# Side-chain swaps in a minibinder against a Dyadobacter lipocalin-like protein

The target is a lipocalin-like domain-containing protein from Dyadobacter.

Target sequence: MKRLLLTLSVFAIGYLTVPAAHAQNITGTWKMSSAVLEESNGKKSDTHQDQLKNMPCASTITYTFKPDGTLVTNAPDCKNLKAIIESQNGKTTWKQNGNKVTITTTDTRFPAQVYSVSVTGNTMTWYFGYADNPKTANPTKAKSLVTVYKKI

Starting binder sequence: NRERRLEILKEMIELIKEKLEEEEDEFPAEVAEDVAEFLEEIYEKVKSSDQGIDSIRNIAFHIVQLAQLLFGDENDDVAEKAKKLYE

Computed backbone of the complex, before any changes:
């Protein structure tokens, strides 16, 4: 049984939930500022820098976490990929439980993804652990992908 | 070495283009053409640049992510090619 995966990275992101809106209030509109892939051997690289170099329009992609539990991705300047980057709009929800955020889609090709999230001021940091998401393909033998967002 | 990694990147891109043609019913023709054009532009940009081995690996990571968005759980073949960049 093959399992495929939405990921944090170039095209779609999402993730998690719950009771009090204290330091974990993820609602709002955000832009990615970094995405650090850590391989199992400890090697780290900021994949977002290579994304920006090779697809400069990525600097205009926004991620909106709405209070109703929906996630909207907007890629206004990525003309060739806009339709694909935005393809899960209307299908994607987020739920938060403490510092854990779970992203689900009605598109059954994609498993739910679980993240640990922290929010400090206008910065939020999303931790994706491959051990916590075993249905995610892991060709790079990665340990984690850590993404930082800035609120706009 | 860099040339072998570029060759693998090209193989990944060609495989995605083949899969897009096979799934004509799933994609508007203009969407498939736009994705194919983007992938060719990325390949040529990387080939003509001084981007090193680590950057090529990160680009391959992003191309696997694109394949996941396009094909859902039917992207193992693209992911298997990407593994060669990490060997």

All structures and binding outcomes are computed predictions, untested by experiment.

Trial 1. What Phe38Trp, Asn58Asp and Leu69Phe do to predicted binding is weaken it greatly. The binder's Asn58 hydrogen-bonds to target Ser45 and Asp50, whereas aspartate loses those bonds and probably repels Asp50. Trp38 loses contact with target Asn80, and Phe69 still meets target Ile84. The starting design remains the incumbent.

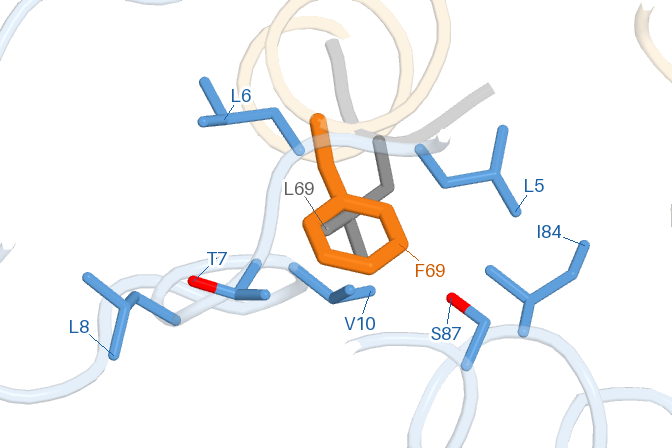
Leu69Phe is shown near target Thr7 and Ile84, with the old side chain gray, the new one orange and target residues blue. Dashes in these pictures mark polar contacts in a single prediction; the text counts only contacts that most of the models share.

Trial 2. Phe38His, His62Asn and Asp73Thr strengthen predicted binding. The pose shifts, and binder position 73 leaves target Arg3 to bond backbone to backbone with target Arg109 and Ala137 and rest against Phe110. His38 keeps contact with target Met55 and Leu81, and Asn62 keeps the bond to target Thr47. The anchored loop plausibly explains the gain, though no swap is isolated. All three enter the incumbent.

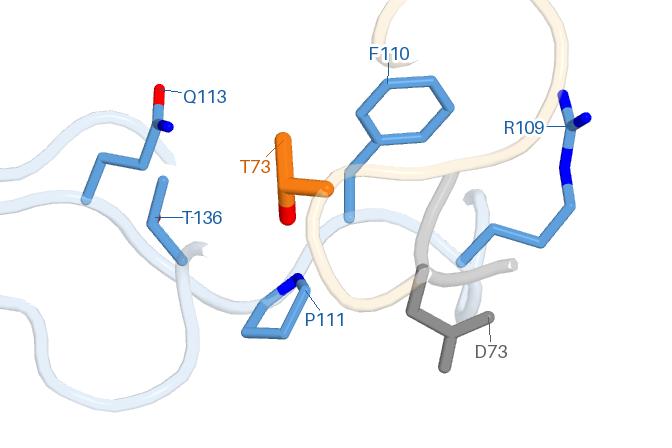
Asp73Thr is shown near target Arg109 and Phe110, with the old binder overlaid on the new pose.

Trial 3. The predicted outcome for Gln51Phe, Arg57Glu and Phe61Tyr, against the incumbent, is a loss. Arg57 forms a salt bridge with target Glu39; glutamate pairs with target Lys43 instead but sits near Glu39, probably unfavorably. Tyr61 gains a hydrogen bond to target Tyr130 while leaving Thr47.

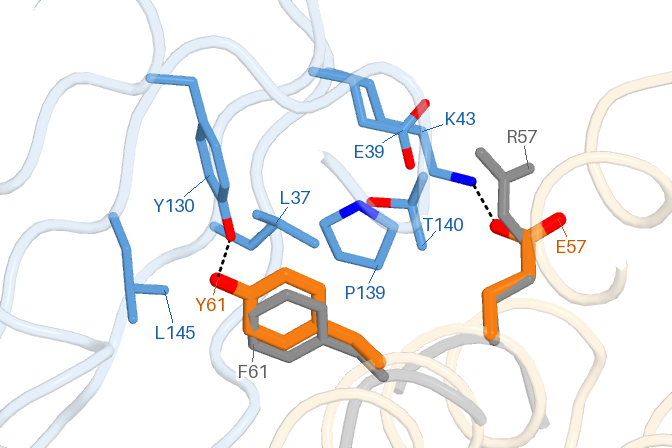
Phe61Tyr and Arg57Glu are shown near target Glu39, Lys43 and Tyr130.

Trial 4. What Val35Pro, Asp54Pro, Ser55Tyr and Arg57Val do to modelled binding is weaken it sharply. The pose shifts, and the salt bridges to target Lys43 and Glu39 vanish, along with Ser55's hydrogen bond to target Asp50. Proline may also disturb the binder's helices.

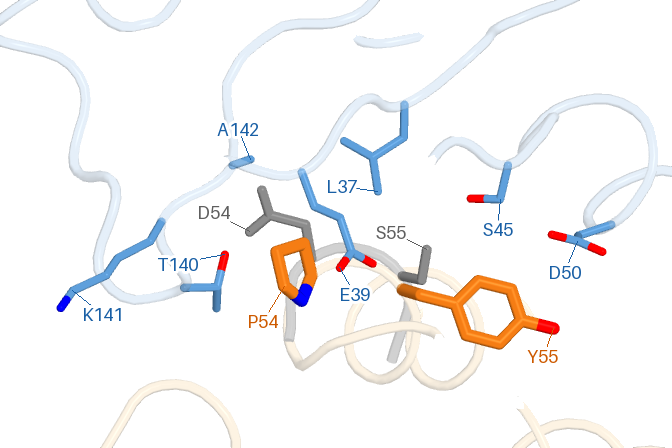
Ser55Tyr and Asp54Pro are shown near target Ser45 and Asp50, with the old binder overlaid on the new pose.

Trial 5. Gln51Met, Asn58Lys, Leu69Lys and Leu70Phe greatly weaken predicted binding. Lys58 trades asparagine's hydrogen bonds for a salt bridge with target Asp50. Lys69 only grazes the hydrophobic target Ile84, and Phe70 loses the backbone bond to target Arg109. The new charge pair apparently cannot compensate.

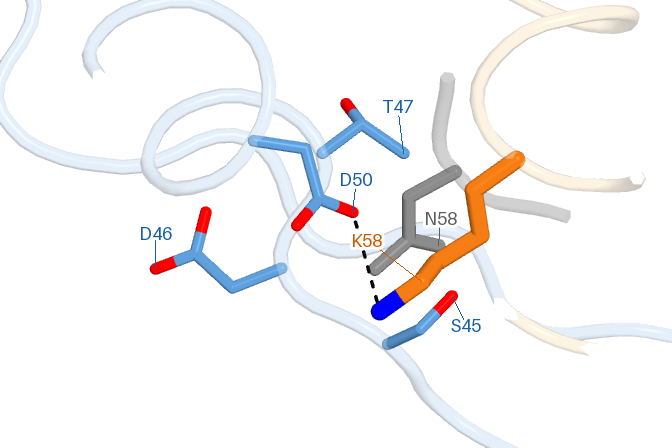
Asn58Lys is shown near target Ser45, Thr47 and Asp50.

Trial 6. The computed outcome for Glu18Lys, Ser55His, Thr73Ser and Tyr86Trp, relative to the incumbent, is a loss. Ser73 keeps the loop's backbone bonds but, lacking threonine's methyl group, loses target Phe110. Trp86 hydrogen-bonds to target Glu39 while the binder's Arg57 loses its salt bridge there. His55 preserves the bond to target Asp50, and the binder's Lys18 makes no lasting contact.

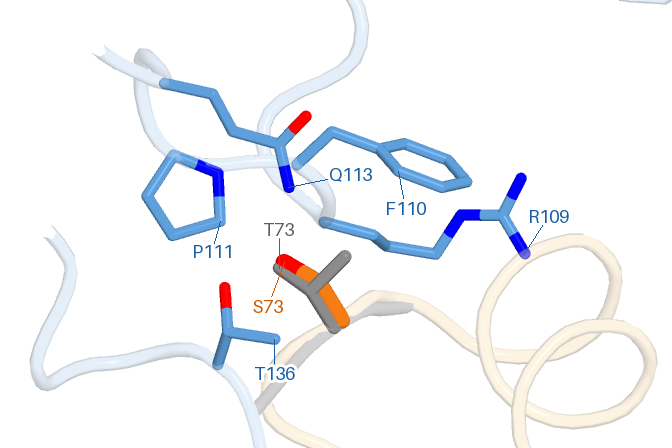
Thr73Ser is shown near target Arg109 and Phe110.

Trial 7. What Arg57Gln, Gln68Glu, Phe71Tyr and Glu74Trp do to predicted binding is weaken it severely. Neutral Gln57 hydrogen-bonds to target Lys43 but cannot form the Glu39 salt bridge. Trp74 gives up target Pro111 and Lys135, and neighboring Thr73 loses target Phe110 and Ala137, suggesting a loosened binder loop.

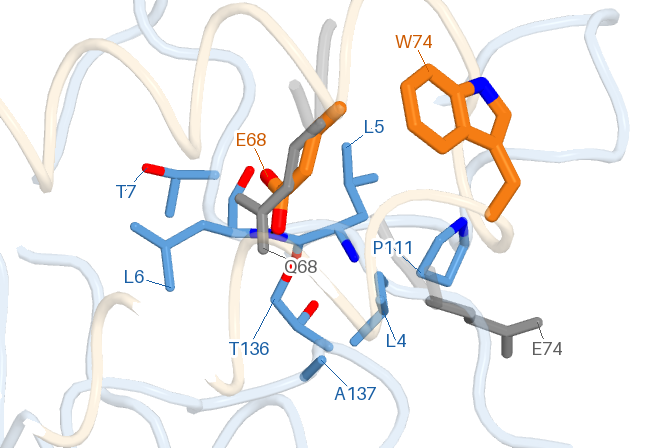
Gln68Glu and Glu74Trp are shown near target Leu5, Pro111 and Ala137.

Trial 8. Asp34Ser, His38Ile, Leu69Ile and Phe71Asp sharply weaken modelled binding. Ile38 keeps target Leu81 but loses Met55, and the binder's Thr73 loses its bond to target Arg109. The other swapped positions keep their partners, so the contacts only partly explain so large a drop.

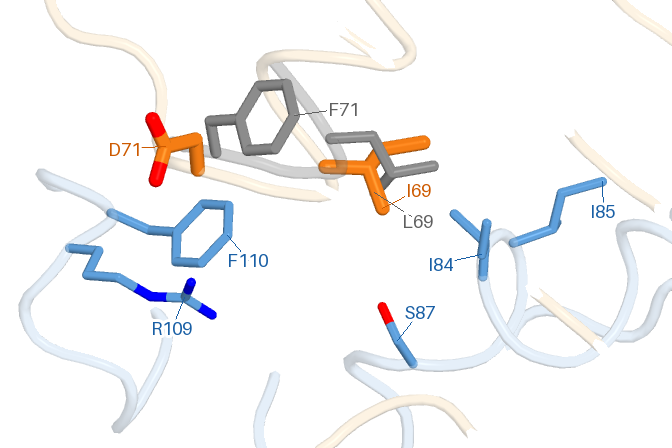
Leu69Ile and Phe71Asp are shown near target Ile84 and Arg109.

Trial 9. The predicted outcome for Val35Ala, His38Phe, Phe61Tyr and Gly72Lys, against the incumbent, is a large loss. In a shifted pose, Tyr61 loses target Leu145. Lys72 leans on target Arg109, but the binder's Leu70 and Thr73 lose their backbone bonds to that residue. Glycine may permit a loop shape that lysine disfavors.

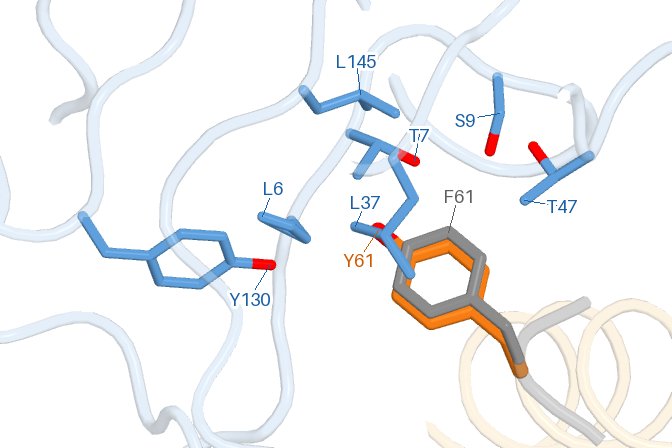
Phe61Tyr is shown near target Leu37, Thr47 and Leu145.

Trial 10. What Ser55His, Phe61Ile, Asn62Ser and Thr73Lys do to computed binding is weaken it greatly. The pose moves, and Lys73 lacks the backbone bonds to target Arg109 and Ala137. The smaller Ile61 and Ser62 both lose target Thr47, perhaps for lack of reach, while His55 still bonds to target Asp50.

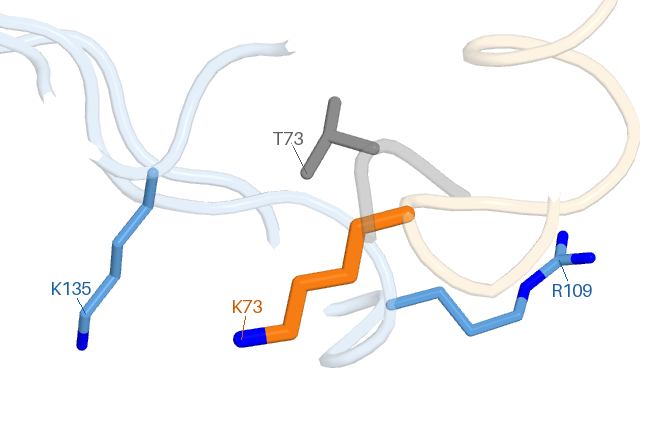
Thr73Lys is shown near target Arg109 and Lys135, with the old binder overlaid on the new pose.

Trial 11. Asp34Glu, Arg57Pro, Leu69Phe and Asp76Ile severely weaken predicted binding. Glu34 hydrogen-bonds to target Asn80, and Phe69 adds target Leu8 and Ile85. However, Pro57 loses the salt bridge to target Glu39 and may distort its helix: the pose shifts, and nearby Asp54 and Ser55 lose their bonds to target Lys43 and Asp50.

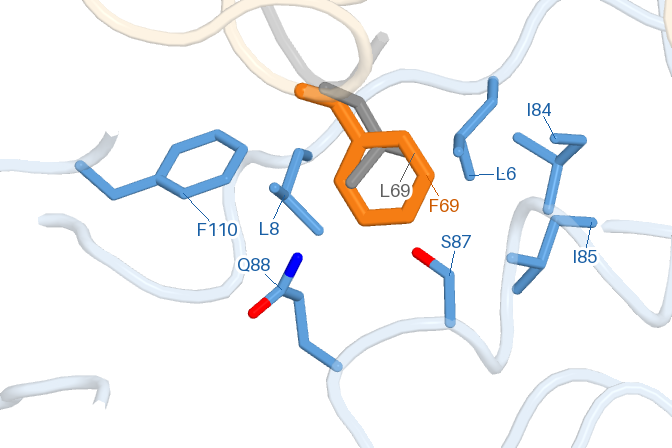
Leu69Phe is shown near target Leu8, Ile84 and Ile85.

Trial 12. The modelled outcome for Gln68Val, Phe71Tyr and Tyr86Asn, compared with the incumbent, is a large loss. Val68 settles against target Phe110, possibly displacing the binder's Thr73, which loses that contact and its backbone bonds. Tyr86 lies against target Glu39 and Thr140, whereas the shorter asparagine only brushes Thr140.

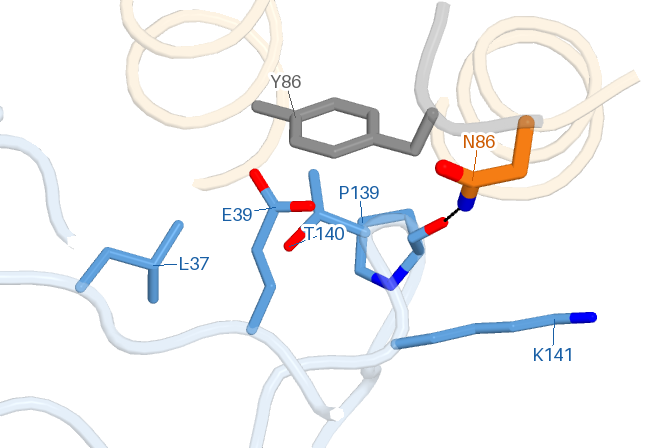
Tyr86Asn is shown near target Glu39 and Thr140.

Trial 13. What Val35Leu, Phe61Asn, Gln68Val and Asp76Ile do to predicted binding is weaken it drastically. No reliable arrangement of the complex emerges, so the new contacts are unknown. One plausible cause is removal of the Phe61 ring from target Leu37, Thr47 and Leu145.

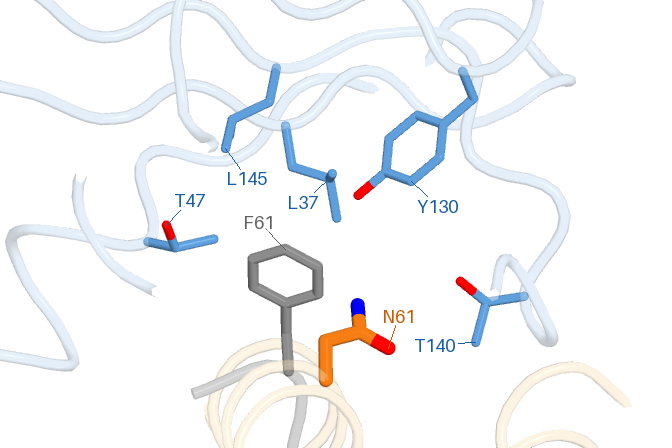
Phe61Asn is shown with target Leu37, Thr47 and Leu145.

Trial 14. Ser55His, Ile59Thr, Ala79Ser and Lys83Ala strengthen predicted binding. His55 keeps serine's hydrogen bond to target Asp50 and also bonds to Asn54. Thr59 hydrogen-bonds to that same amide, which isoleucine merely touches. Ser79 stays on target Pro139, and the small Ala83 fits against target Pro139 and Thr140, where lysine makes little contact. Better polar matching and closer fit may both contribute, although Asn58 loses its bond to target Ser45. All four swaps enter the incumbent.

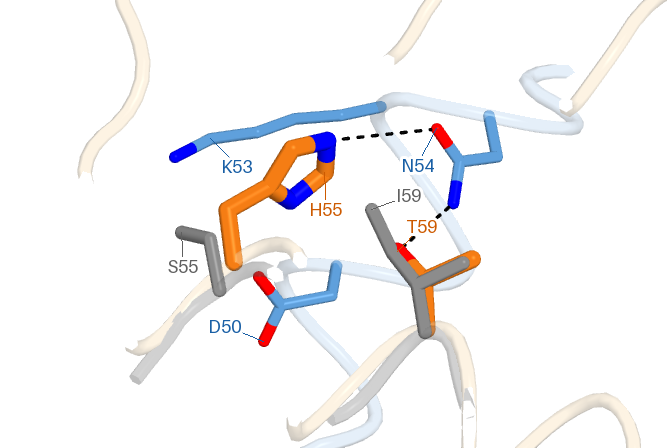
Ser55His and Ile59Thr are shown near target Asp50, Lys53 and Asn54.

Trial 15. The predicted outcome for Thr59Gln, Asn62Leu and Glu80Met, against the new incumbent, is a large loss. Gln59 still bonds to target Asn54, but the nonpolar Leu62 side chain cannot bond to the backbone of target Thr47. Met80 leaves target Pro139, and the binder's Thr73 loses target Phe110 and Ala137.

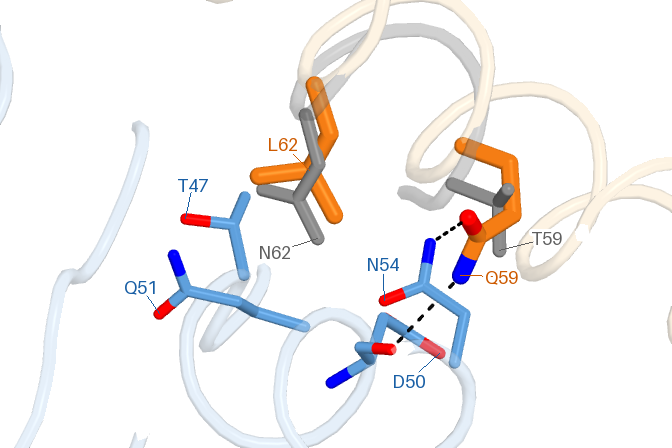
Asn62Leu and Thr59Gln are shown near target Thr47, Asp50 and Asn54.

Trial 16. What Ile42Gln, Thr59Leu, Leu70Trp and Asp76Phe do to modelled binding is weaken it greatly. Leu59 forfeits threonine's hydrogen bond to target Asn54, although Gln42 bonds to that residue's backbone. Trp70 still meets target Ile84 but loses the backbone bond to Arg109, perhaps because of its bulk.

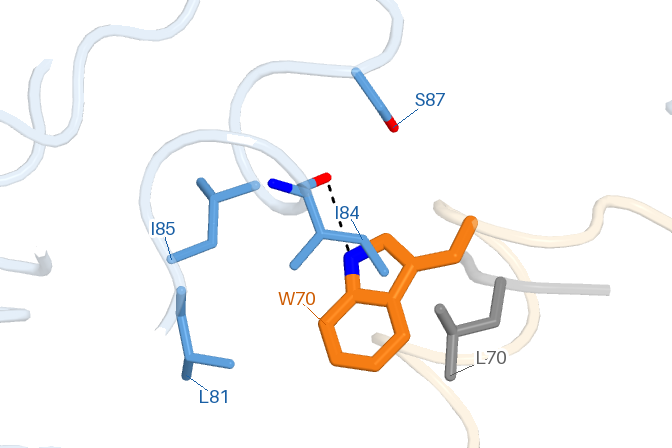
Leu70Trp is shown near target Leu81 and Ile84.

Trial 17. Asp54Trp, Gln68Ile and Tyr86Leu weaken predicted binding. Trp54 lies against target Lys43 without aspartate's salt bridge, Ile68 loses the bond to the backbone of target Ala137, and Leu86 keeps only target Thr140. Nonpolar contact seems a poor substitute for polar pairing here.

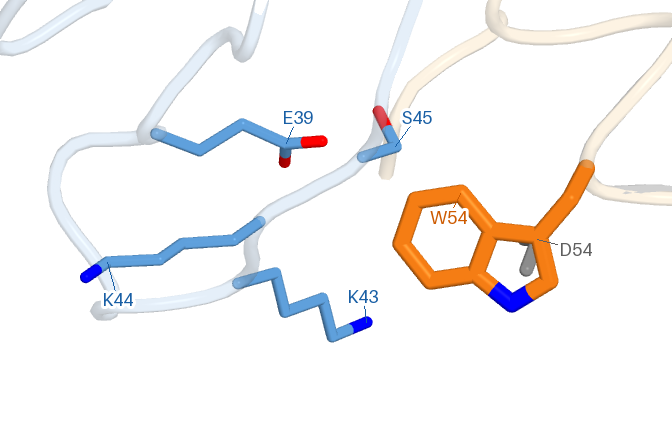
Asp54Trp is shown near target Lys43 and Ser45.

The best predicted design is that of trial 14, carrying Phe38His, Ser55His, Ile59Thr, His62Asn, Asp73Thr, Ala79Ser and Lys83Ala. Its interface is confidently modelled.

Final binder sequence: NRERRLEILKEMIELIKEKLEEEEDEFPAEVAEDVAEHLEEIYEKVKSSDQGIDHIRNTAFNIVQLAQLLFGTENDDVSEKAAKLYE

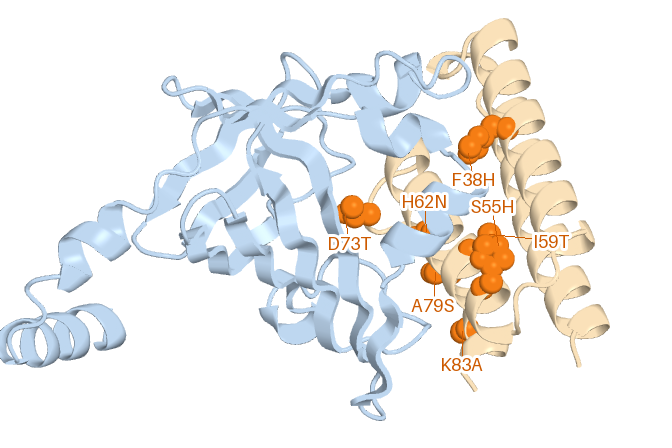
The final complex is shown with the target pale blue, the binder pale orange and side chains that differ from the start as orange spheres.

Because swaps come in groups, preferences at single positions are inferences. The predictions favor a binder helix with a matched polar face: acidic Asp54 and basic Arg57 opposite target Lys43 and Glu39, and hydrogen-bonding His55, Asn58, Thr59 and Asn62 opposite target Asp50, Asn54 and the Thr47 backbone. They favor hydrophobic Phe61 against target Leu37 and Leu145, and the binder's Leu69 and Leu70 against target Ile84, with His38 covering target Met55 and Leu81. They also favor a small residue at binder position 83 and tyrosine at 86, both beside target Thr140.

In the binder loop, the predictions favor Thr73, which combines backbone bonds to target Arg109 and Ala137 with contact to Phe110; many losing designs weaken this anchor even without editing it. They disfavor helical prolines, either charge at binder position 58, aromatic residues at 69 and 70, and any tested replacement of Arg57 or Phe61.